Mutations in a minibinder against a Xylanibacillus composti anti-sigma factor antagonist

The site on this anti-sigma factor antagonist from Xylanibacillus composti poses a problem of mixed chemistry. Aliphatic side chains lie among hydroxyl groups and charges, so a binder must cover nonpolar surface without leaving buried polar groups unpaired. All structures and outcomes below are model predictions, and none has been tested experimentally.

Target sequence: MKQVKFQVRTEETEQKITIVAEGELDLSTAPKLTEVIGQSVGRTDKLLEMDLGALQYIDSTGLGVMISMLKERDRLNAGVAISNIPPKIKRLFDITGVSRFLGGSRQ

Starting binder, 92 residues: HVETTTKTIKKSPDIEEAAFEELKEEVIKDNIDFEKTKDHIKQQLAYMFKNKLDVGFVEFESKDGDIVTYVLFPTKDGDLELTIVVEKNENQ

Predicted starting complex, target first:
């Protein structure tokens, strides 16, 4: 029997870098995601994608990390997307206004 | 069925404490067990203010089964905007 632990990894293709986050994103795990984002966020030659398909929980700490990533990519005029957002997390993004930082992917 | 209410917490030297007291009042009003939720509320507020986050939130299930989300937005004037979103267990 295994408990789900927070994991983050990156995948890279010619066109994009994908950060895959799974498990629970909160105060204790947010530093790991921040570190991985920091390794990729400056790569303006590619789209940066955050895949949340395996994310089970997020709190204000995790939202802060997401917003920081989105703001930095916007500052750099670089493509960014958040994909596979689970329904409960999408609801939180809509309520908290995070969705307005995703407007680039809408276009 | 979703119900949304917005109110303002005026800036003050003790705005974090004011936010906590306001959330306490609203949580009790929304039939949520404050004693079980108070430590989480304090933790999320402390983190939000220490790190100057653009938004903070807490979400709880009421004793009636409603899902209630409390969202805090700092304004440019130094106030906090509190938005309360209630998803009713039933809506007949």
């Amino acid at each position: 029997m295994k408990q789900v632990k927070f994991q983050v990894r990156t995948e890279e293709t010619e066109q994009k870098i994908t950060i895959v986050a799974e498990g629970e994103l909160d105060l204790s795990t947010a530093p790991k995601l921040t570190e991985v984002i920091g390794q990729s966020v400056g790569r303006t030659d590619k789209l940066l994608e955050m895949d949340l398909g395996a994310l089970q929980y997020i709190d204000s700490t995790g939202l802060g990390v997401m917003i920081s990533m989105l703001k930095e990519r916007d500052r750099l005029n670089a493509g960014v997307a958040i994909s596979n957002i689970p329904p409960k997390i999408k609801r939180l993004f809509d309520i908290t206004g995070v969705s307005r930082f995703l407007g680039g992917s809408r276009q | 069925h979703v119900e949304t209410t917005t109110k303002t917490i005026k800036k003050s030297p003790d705005i974090e404490e004011a936010a906590f007291e306001e959330l306490k009042e609203e949580v009790i009003k929304d039939n949520i067990d404050f004693e079980k939720t108070k430590d989480h509320i304090k933790q999320q507020l402390a983190y939000m203010f220490k790190n100057k986050l653009d938004v903070g939130f807490v979400e709880f299930e009421s004793k009636d089964g409603d899902i209630v989300t409390y969202v805090l937005f700092p304004t440019k004037d130094g106030d906090l905007e509190l938005t309360i979103v209630v998803e009713k267990n039933e809506n007949q």

The binder faced the site with helix 2, the loop after it, and strands 2 to 4. Each mutant was made from, and compared with, the best design so far, called the parent.

(1) G56L with T69I was predicted to underperform the parent by a wide margin. Binder Gly56, in strand 2, had grazed target Ser60, while Thr69, in strand 3, had hydrogen-bonded to target Arg91 and packed against Ile95. The mutant had no reliable pose. Leucine may have crowded Ser60, and isoleucine lacks threonine's hydroxyl, but these effects could not be separated.

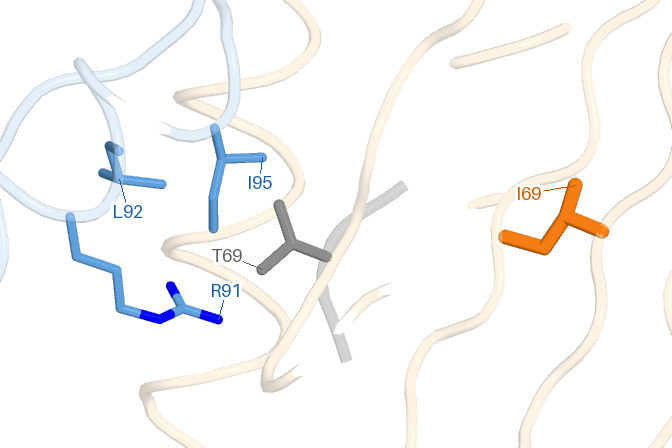
T69I overlaid on the parent's pose near target Arg91, Leu92 and Ile95, with the old side chain gray, the new one orange and target residues blue. The close-ups each come from a single predicted structure, whose polar contacts are dashed; the description keeps to bonds found in a majority of the models.

(2) The G56R/F73Y mutant, modelled with the target, seemed a far weaker binder. Binder Phe73, in strand 3, had rested on target Thr96. No dependable pose emerged, but the added hydroxyl may have lacked a partner, or arginine may have been too large for the space beside target Ser60.

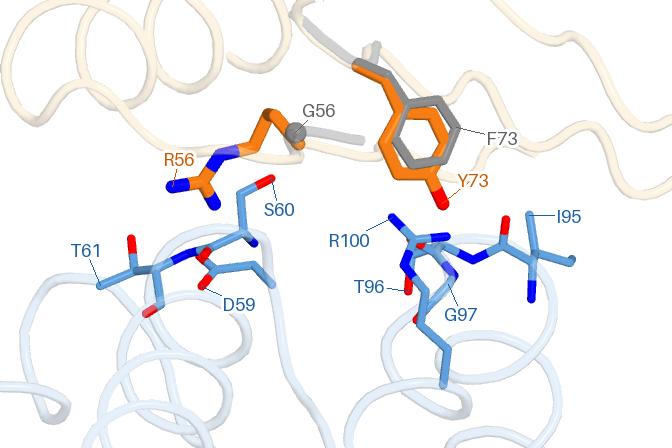
G56R and F73Y overlaid on the parent's pose, with target Asp59, Ser60, Ile95 and Thr96.

(3) L53R, F57L and F73L together were expected to weaken the complex greatly. Binder Phe57, in strand 2, had packed against target Asp59, Ser60, Leu63, Leu92 and Thr96, with a backbone hydrogen bond to Ser60. The binder's loop residue Leu53 had also touched Ser60. Replacing both rings with leucine plausibly left the nonpolar patch underfilled, although the new charge was also suspect and the pose was uncertain.

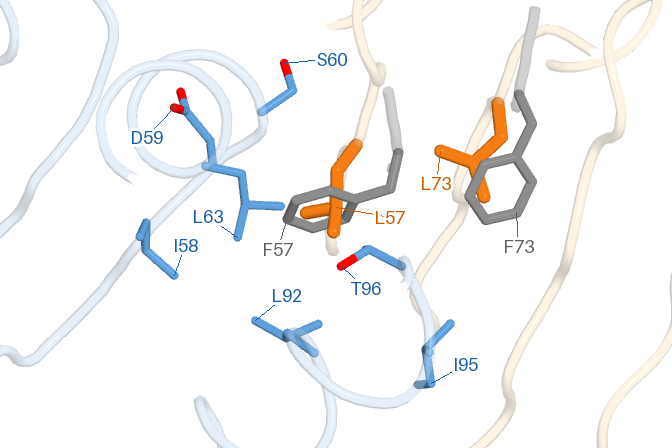
F57L and F73L near target Ser60, Leu63, Leu92 and Thr96.

(4) Under T69Y and V85L, the predicted interface became much weaker. Binder Thr69 and Val85, the latter in strand 4, had both packed on target Ile95. The model could not place the mutant with confidence. The larger side chains may have held the sheet away from the target helix, and tyrosine's hydroxyl would sit much farther out than the one that had bonded to target Arg91.

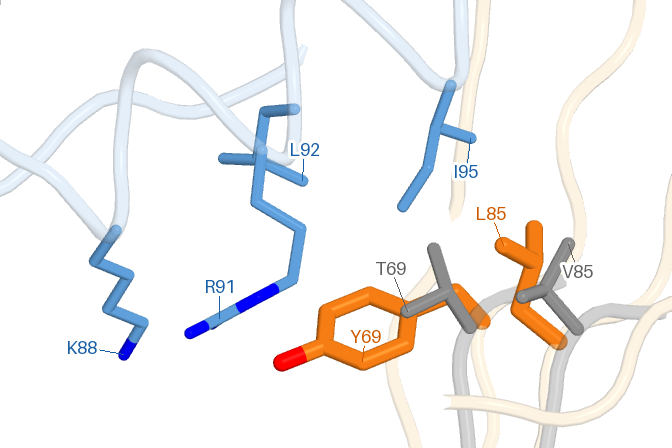
T69Y and V85L near target Arg91, Leu92 and Ile95.

(5) For Q44H, Y47M and T69L against the parent, predicted binding heavily favored the parent. In helix 2, binder Gln44 had hydrogen-bonded to target Asp59 and Ser60, including the Ser60 backbone, and Tyr47 had packed on target Leu27 and Thr61. The set removed an amide, an aromatic ring and the hydroxyl serving target Arg91. Any of these losses could explain why no credible pose remained.

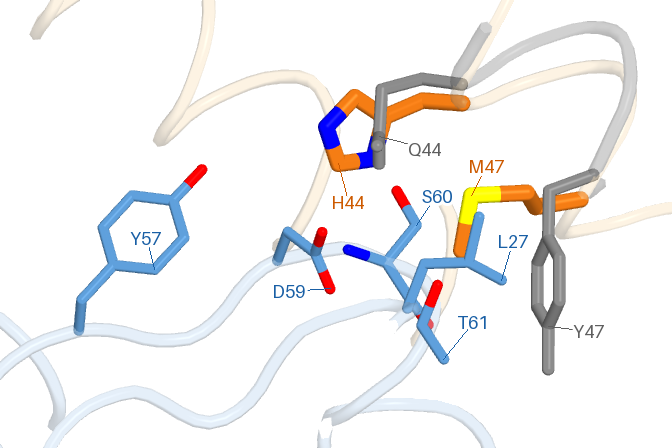
Q44H and Y47M overlaid on the parent's pose, with target Leu27, Asp59, Ser60 and Thr61.

(6) I67T, V71I and E87I were predicted to leave the binder far behind the parent. In strand 3, binder Ile67 had only brushed target Arg91, and Val71 had packed on target Thr96. Binder Glu87, in strand 4, had lain against Arg91 in a salt bridge. The pose became unreliable, perhaps because isoleucine could not pair with that charge, though extra bulk at binder position 71 may have contributed.

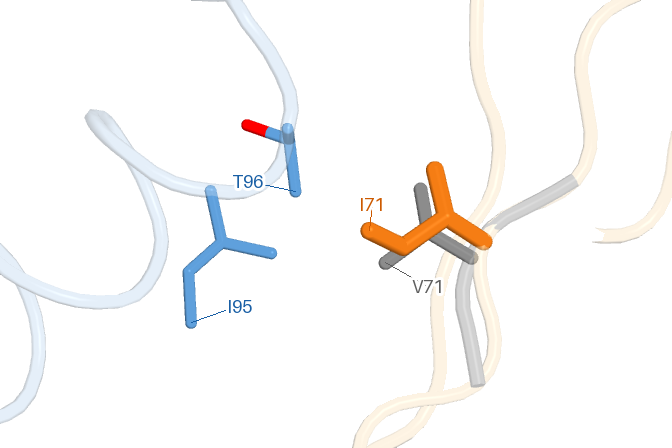
V71I beside target Ile95 and Thr96.

(7) The V71H/V85Y mutant appeared in the model to be a much poorer binder. The two binder valines had offered compact nonpolar surfaces to target Thr96 and Ile95, respectively. Rings bearing polar groups probably fitted this close packing badly, though there was no trustworthy pose to confirm it.

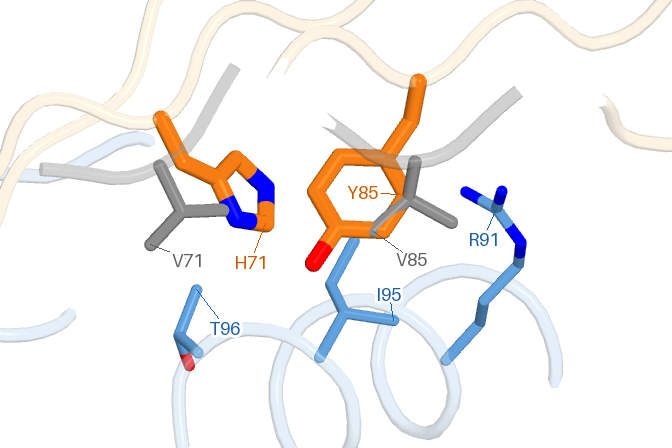
V71H and V85Y near target Arg91, Ile95 and Thr96.

(8) Y47F with E87R was expected to destabilize the complex severely. Phenylalanine retained the ring that had packed on target Leu27 and Thr61, whereas arginine replaced the salt-bridge partner of target Arg91 with a like charge. Repulsion was the likelier reason that no convincing pose was found, but the lost tyrosine hydroxyl was not tested separately.

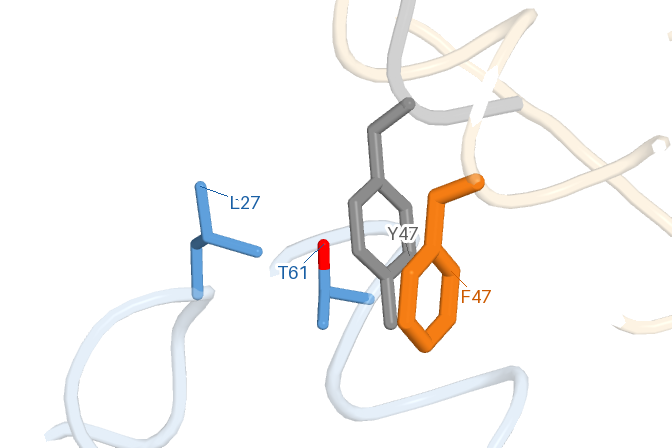
Y47F beside target Leu27 and Thr61.

(9) With F57Q, T69M and E87D, the modelled interface weakened sharply, and its geometry was unresolved. Glutamine put a polar amide where binder Phe57 had covered target Leu63 and Leu92. Methionine removed the hydroxyl bonded to target Arg91, and aspartate kept the charge facing Arg91 but shortened its reach. Both nonpolar packing and polar pairing may have suffered.

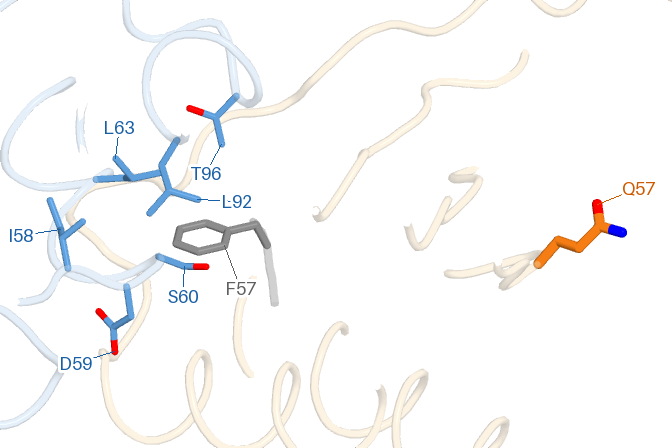
F57Q overlaid on the parent's pose, with target Asp59, Ser60, Leu63, Leu92 and Thr96.

(10) Between Q44T and the parent, the predicted binding advantage went to the parent. This mutation alone was enough to leave the pose uncertain. Threonine is polar, but it is probably too short to reproduce the hydrogen bonds from the binder's Gln44 amide to target Asp59 and Ser60.

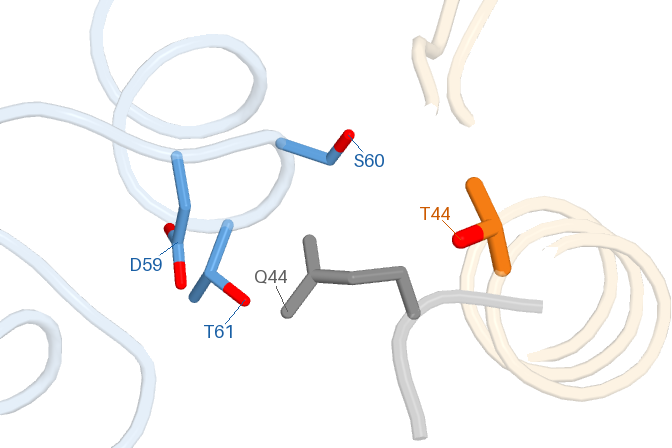
T6E's neighbour in this series is not drawn; the view shows Q44T beside target Asp59, Ser60 and Thr61.

(11) T6E was predicted to underperform the parent. Binder position 6, in strand 1, made no steady target contact as either residue. Elsewhere, binder Tyr47 gained a hydrogen bond to target Thr61 and Val71 gained packing on Ile95, while Gln44 lost its hydrogen bond to target Asp59 and Phe57 lost contact with Thr96. The losses may have outweighed the gains, but the contacts did not show how the mutation caused them.

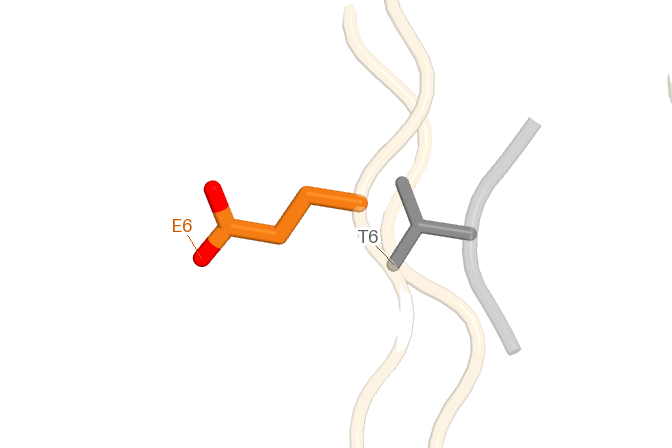
T6E, with no target residue close enough to be drawn.

(12) The D54V mutant, as modelled, seemed a far weaker binder. Binder Asp54, in the loop, had formed a salt bridge with target Lys71, which valine cannot do. No reliable pose survived this single change, suggesting that the charge pair helped anchor the loop.

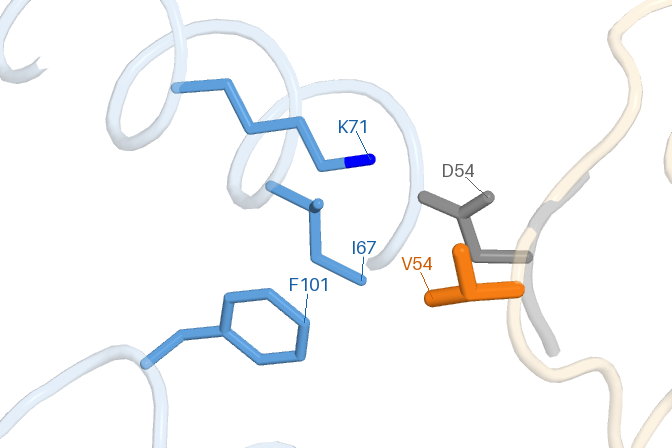
D54V near target Ile67, Lys71 and Phe101.

(13) L53E with T69E was expected to weaken the complex substantially. Carboxylates replaced binder residues that had packed on target Ser60 and Ile95, and no pose could be trusted. Glutamate at binder position 69 might in principle have paired with target Arg91, but it may instead have crowded negative charge beside binder Glu59 and Glu87, which already did so.

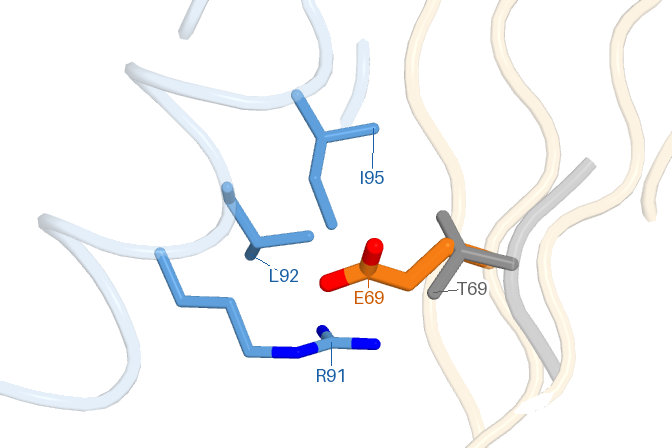
T69E overlaid on the parent's pose, with target Arg91, Leu92 and Ile95.

(14) Under L53A, the predicted interface became stronger, and this mutant became the parent. Alanine gave up the packing of binder Leu53 on target Ser60. Binder Tyr47 now packed on Ser60 and lost contact with target Leu27. The smaller side chain may have let helix 2 settle more favorably, a reading compatible with the poor showing of sets containing arginine or glutamate here.

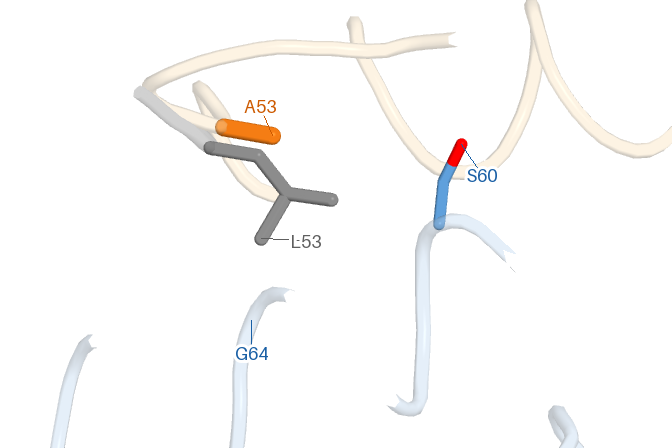
L53A near target Ser60 and Gly64.

(15) For T6E, G56A and T75R against the parent, predicted binding favored the mutant, and all three were carried forward. Binder Ala56 grazed target Ser60 as glycine had, while positions 6 and 75 had no steady target contact before or after. Alanine may have stiffened strand 2, but the contacts did not explain the gain. T6E had been unfavorable alone in the earlier parent, so its retention did not show that it helped.

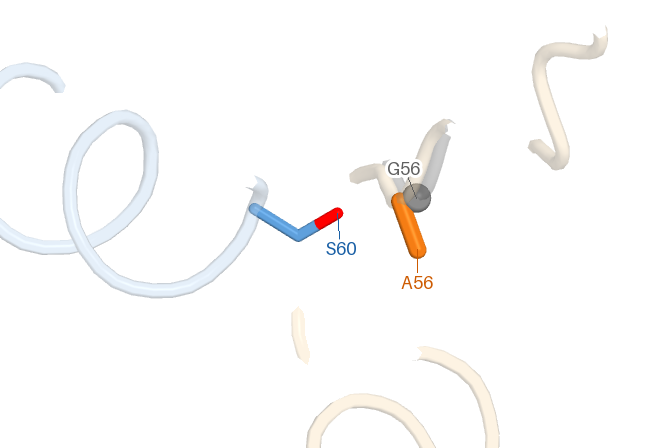
G56A beside target Ser60.

(16) M48F with D79S was predicted to outperform the parent, and the mutant replaced it. Neither binder position, in helix 2 and strand 4 respectively, held a steady target contact before or after mutation. An effect on the binder's own fold was possible, but the interface offered no explanation, and neither mutation could be credited alone.

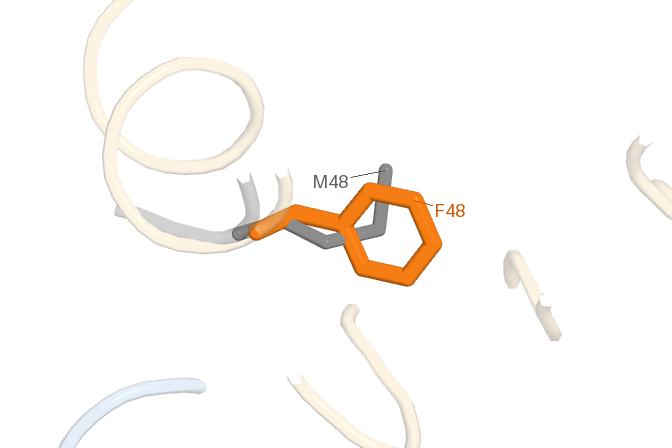
M48F, with no target residue near enough to be drawn.

(17) The A56E/T69I mutant looked a much weaker binder in the model and lacked a dependable pose. Glutamate added bulk and charge where binder Ala56 had skimmed target Ser60, and isoleucine removed the hydroxyl with which Thr69 had bonded to target Arg91. The result echoed mutant 1, again without separating the positions.

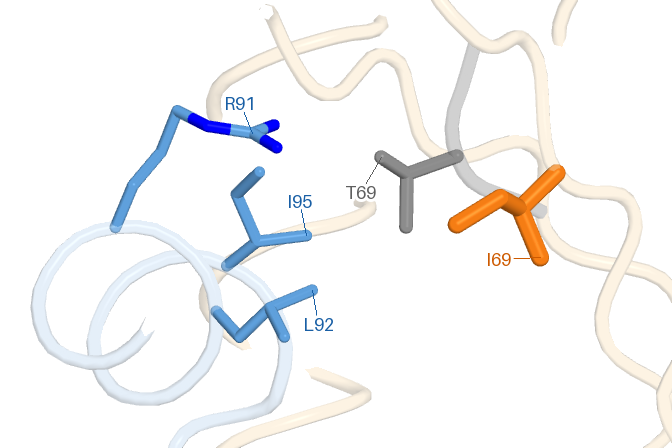
T69I overlaid on the parent's pose, with target Arg91, Leu92 and Ile95.

(18) H40T, Y47L and E59I were expected to weaken the complex greatly. Binder His40, in helix 2, had only marginal contact with target Tyr57. Binder Tyr47 had packed on target Ser60 and Thr61, and Glu59, in strand 2, had formed a salt bridge with target Arg91. Losing the ring or the charge pair plausibly explained the result, although the mutant's pose was too uncertain to tell.

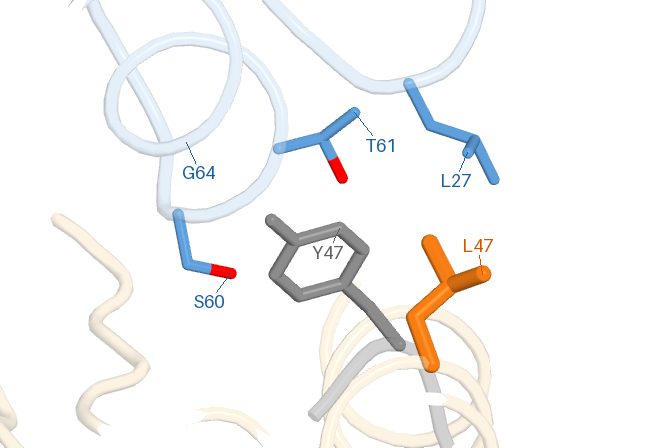
Y47L near target Leu27, Ser60, Thr61 and Gly64.

The best design overall was mutant 16, carrying T6E, M48F, L53A, G56A, T75R and D79S. It was predicted to bind far better than the starting design, with a confidently modelled interface.

Final sequence: HVETTEKTIKKSPDIEEAAFEELKEEVIKDNIDFEKTKDHIKQQLAYFFKNKADVAFVEFESKDGDIVTYVLFPRKDGSLELTIVVEKNENQ

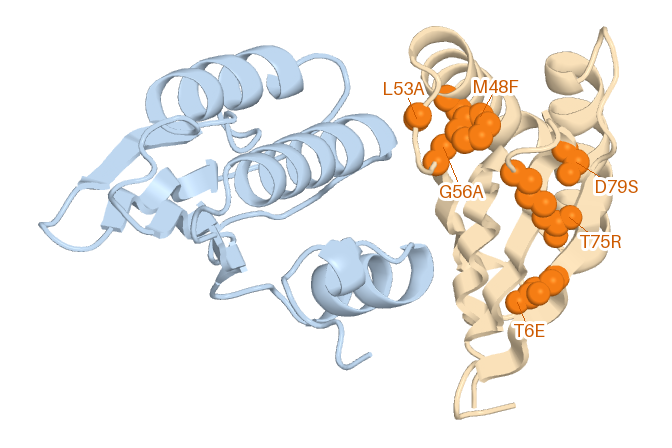
The final complex, with the target pale blue, the binder pale orange and side chains that differ from the start shown as orange spheres.

None of the retained mutations made a steady target contact. The main original interactions persisted, and new packing appeared between binder Gln43 and target Leu27, binder Asp54 and target Ile67, and binder Val55 and target Thr96.

For this target, the predictions favor a nonpolar core flanked by matched polar partners. In the core, binder Phe57 covers target Leu63, Leu92 and Thr96, while Phe73 and the compact Val71 and Val85 meet target Thr96 and Ile95. Binder Tyr47 supplies a ring against target Ser60 and Thr61. The best-supported polar requirements, each tested alone, are a long amide at binder position 44 for target Asp59 and Ser60, and an acid at position 54 for target Lys71. Target Arg91 appears best served by binder Glu59, Glu87 and the small hydroxyl-bearing Thr69, although these, like the core residues, were changed only in combination.

Near target Ser60, the predictions favor small residues at binder positions 53 and 56, with only L53A isolated as a gain. They argue against bulk or charge there, against shrinking the aromatic side chains or enlarging the valines, and against removing or reversing the charges paired with target Lys71 and Arg91.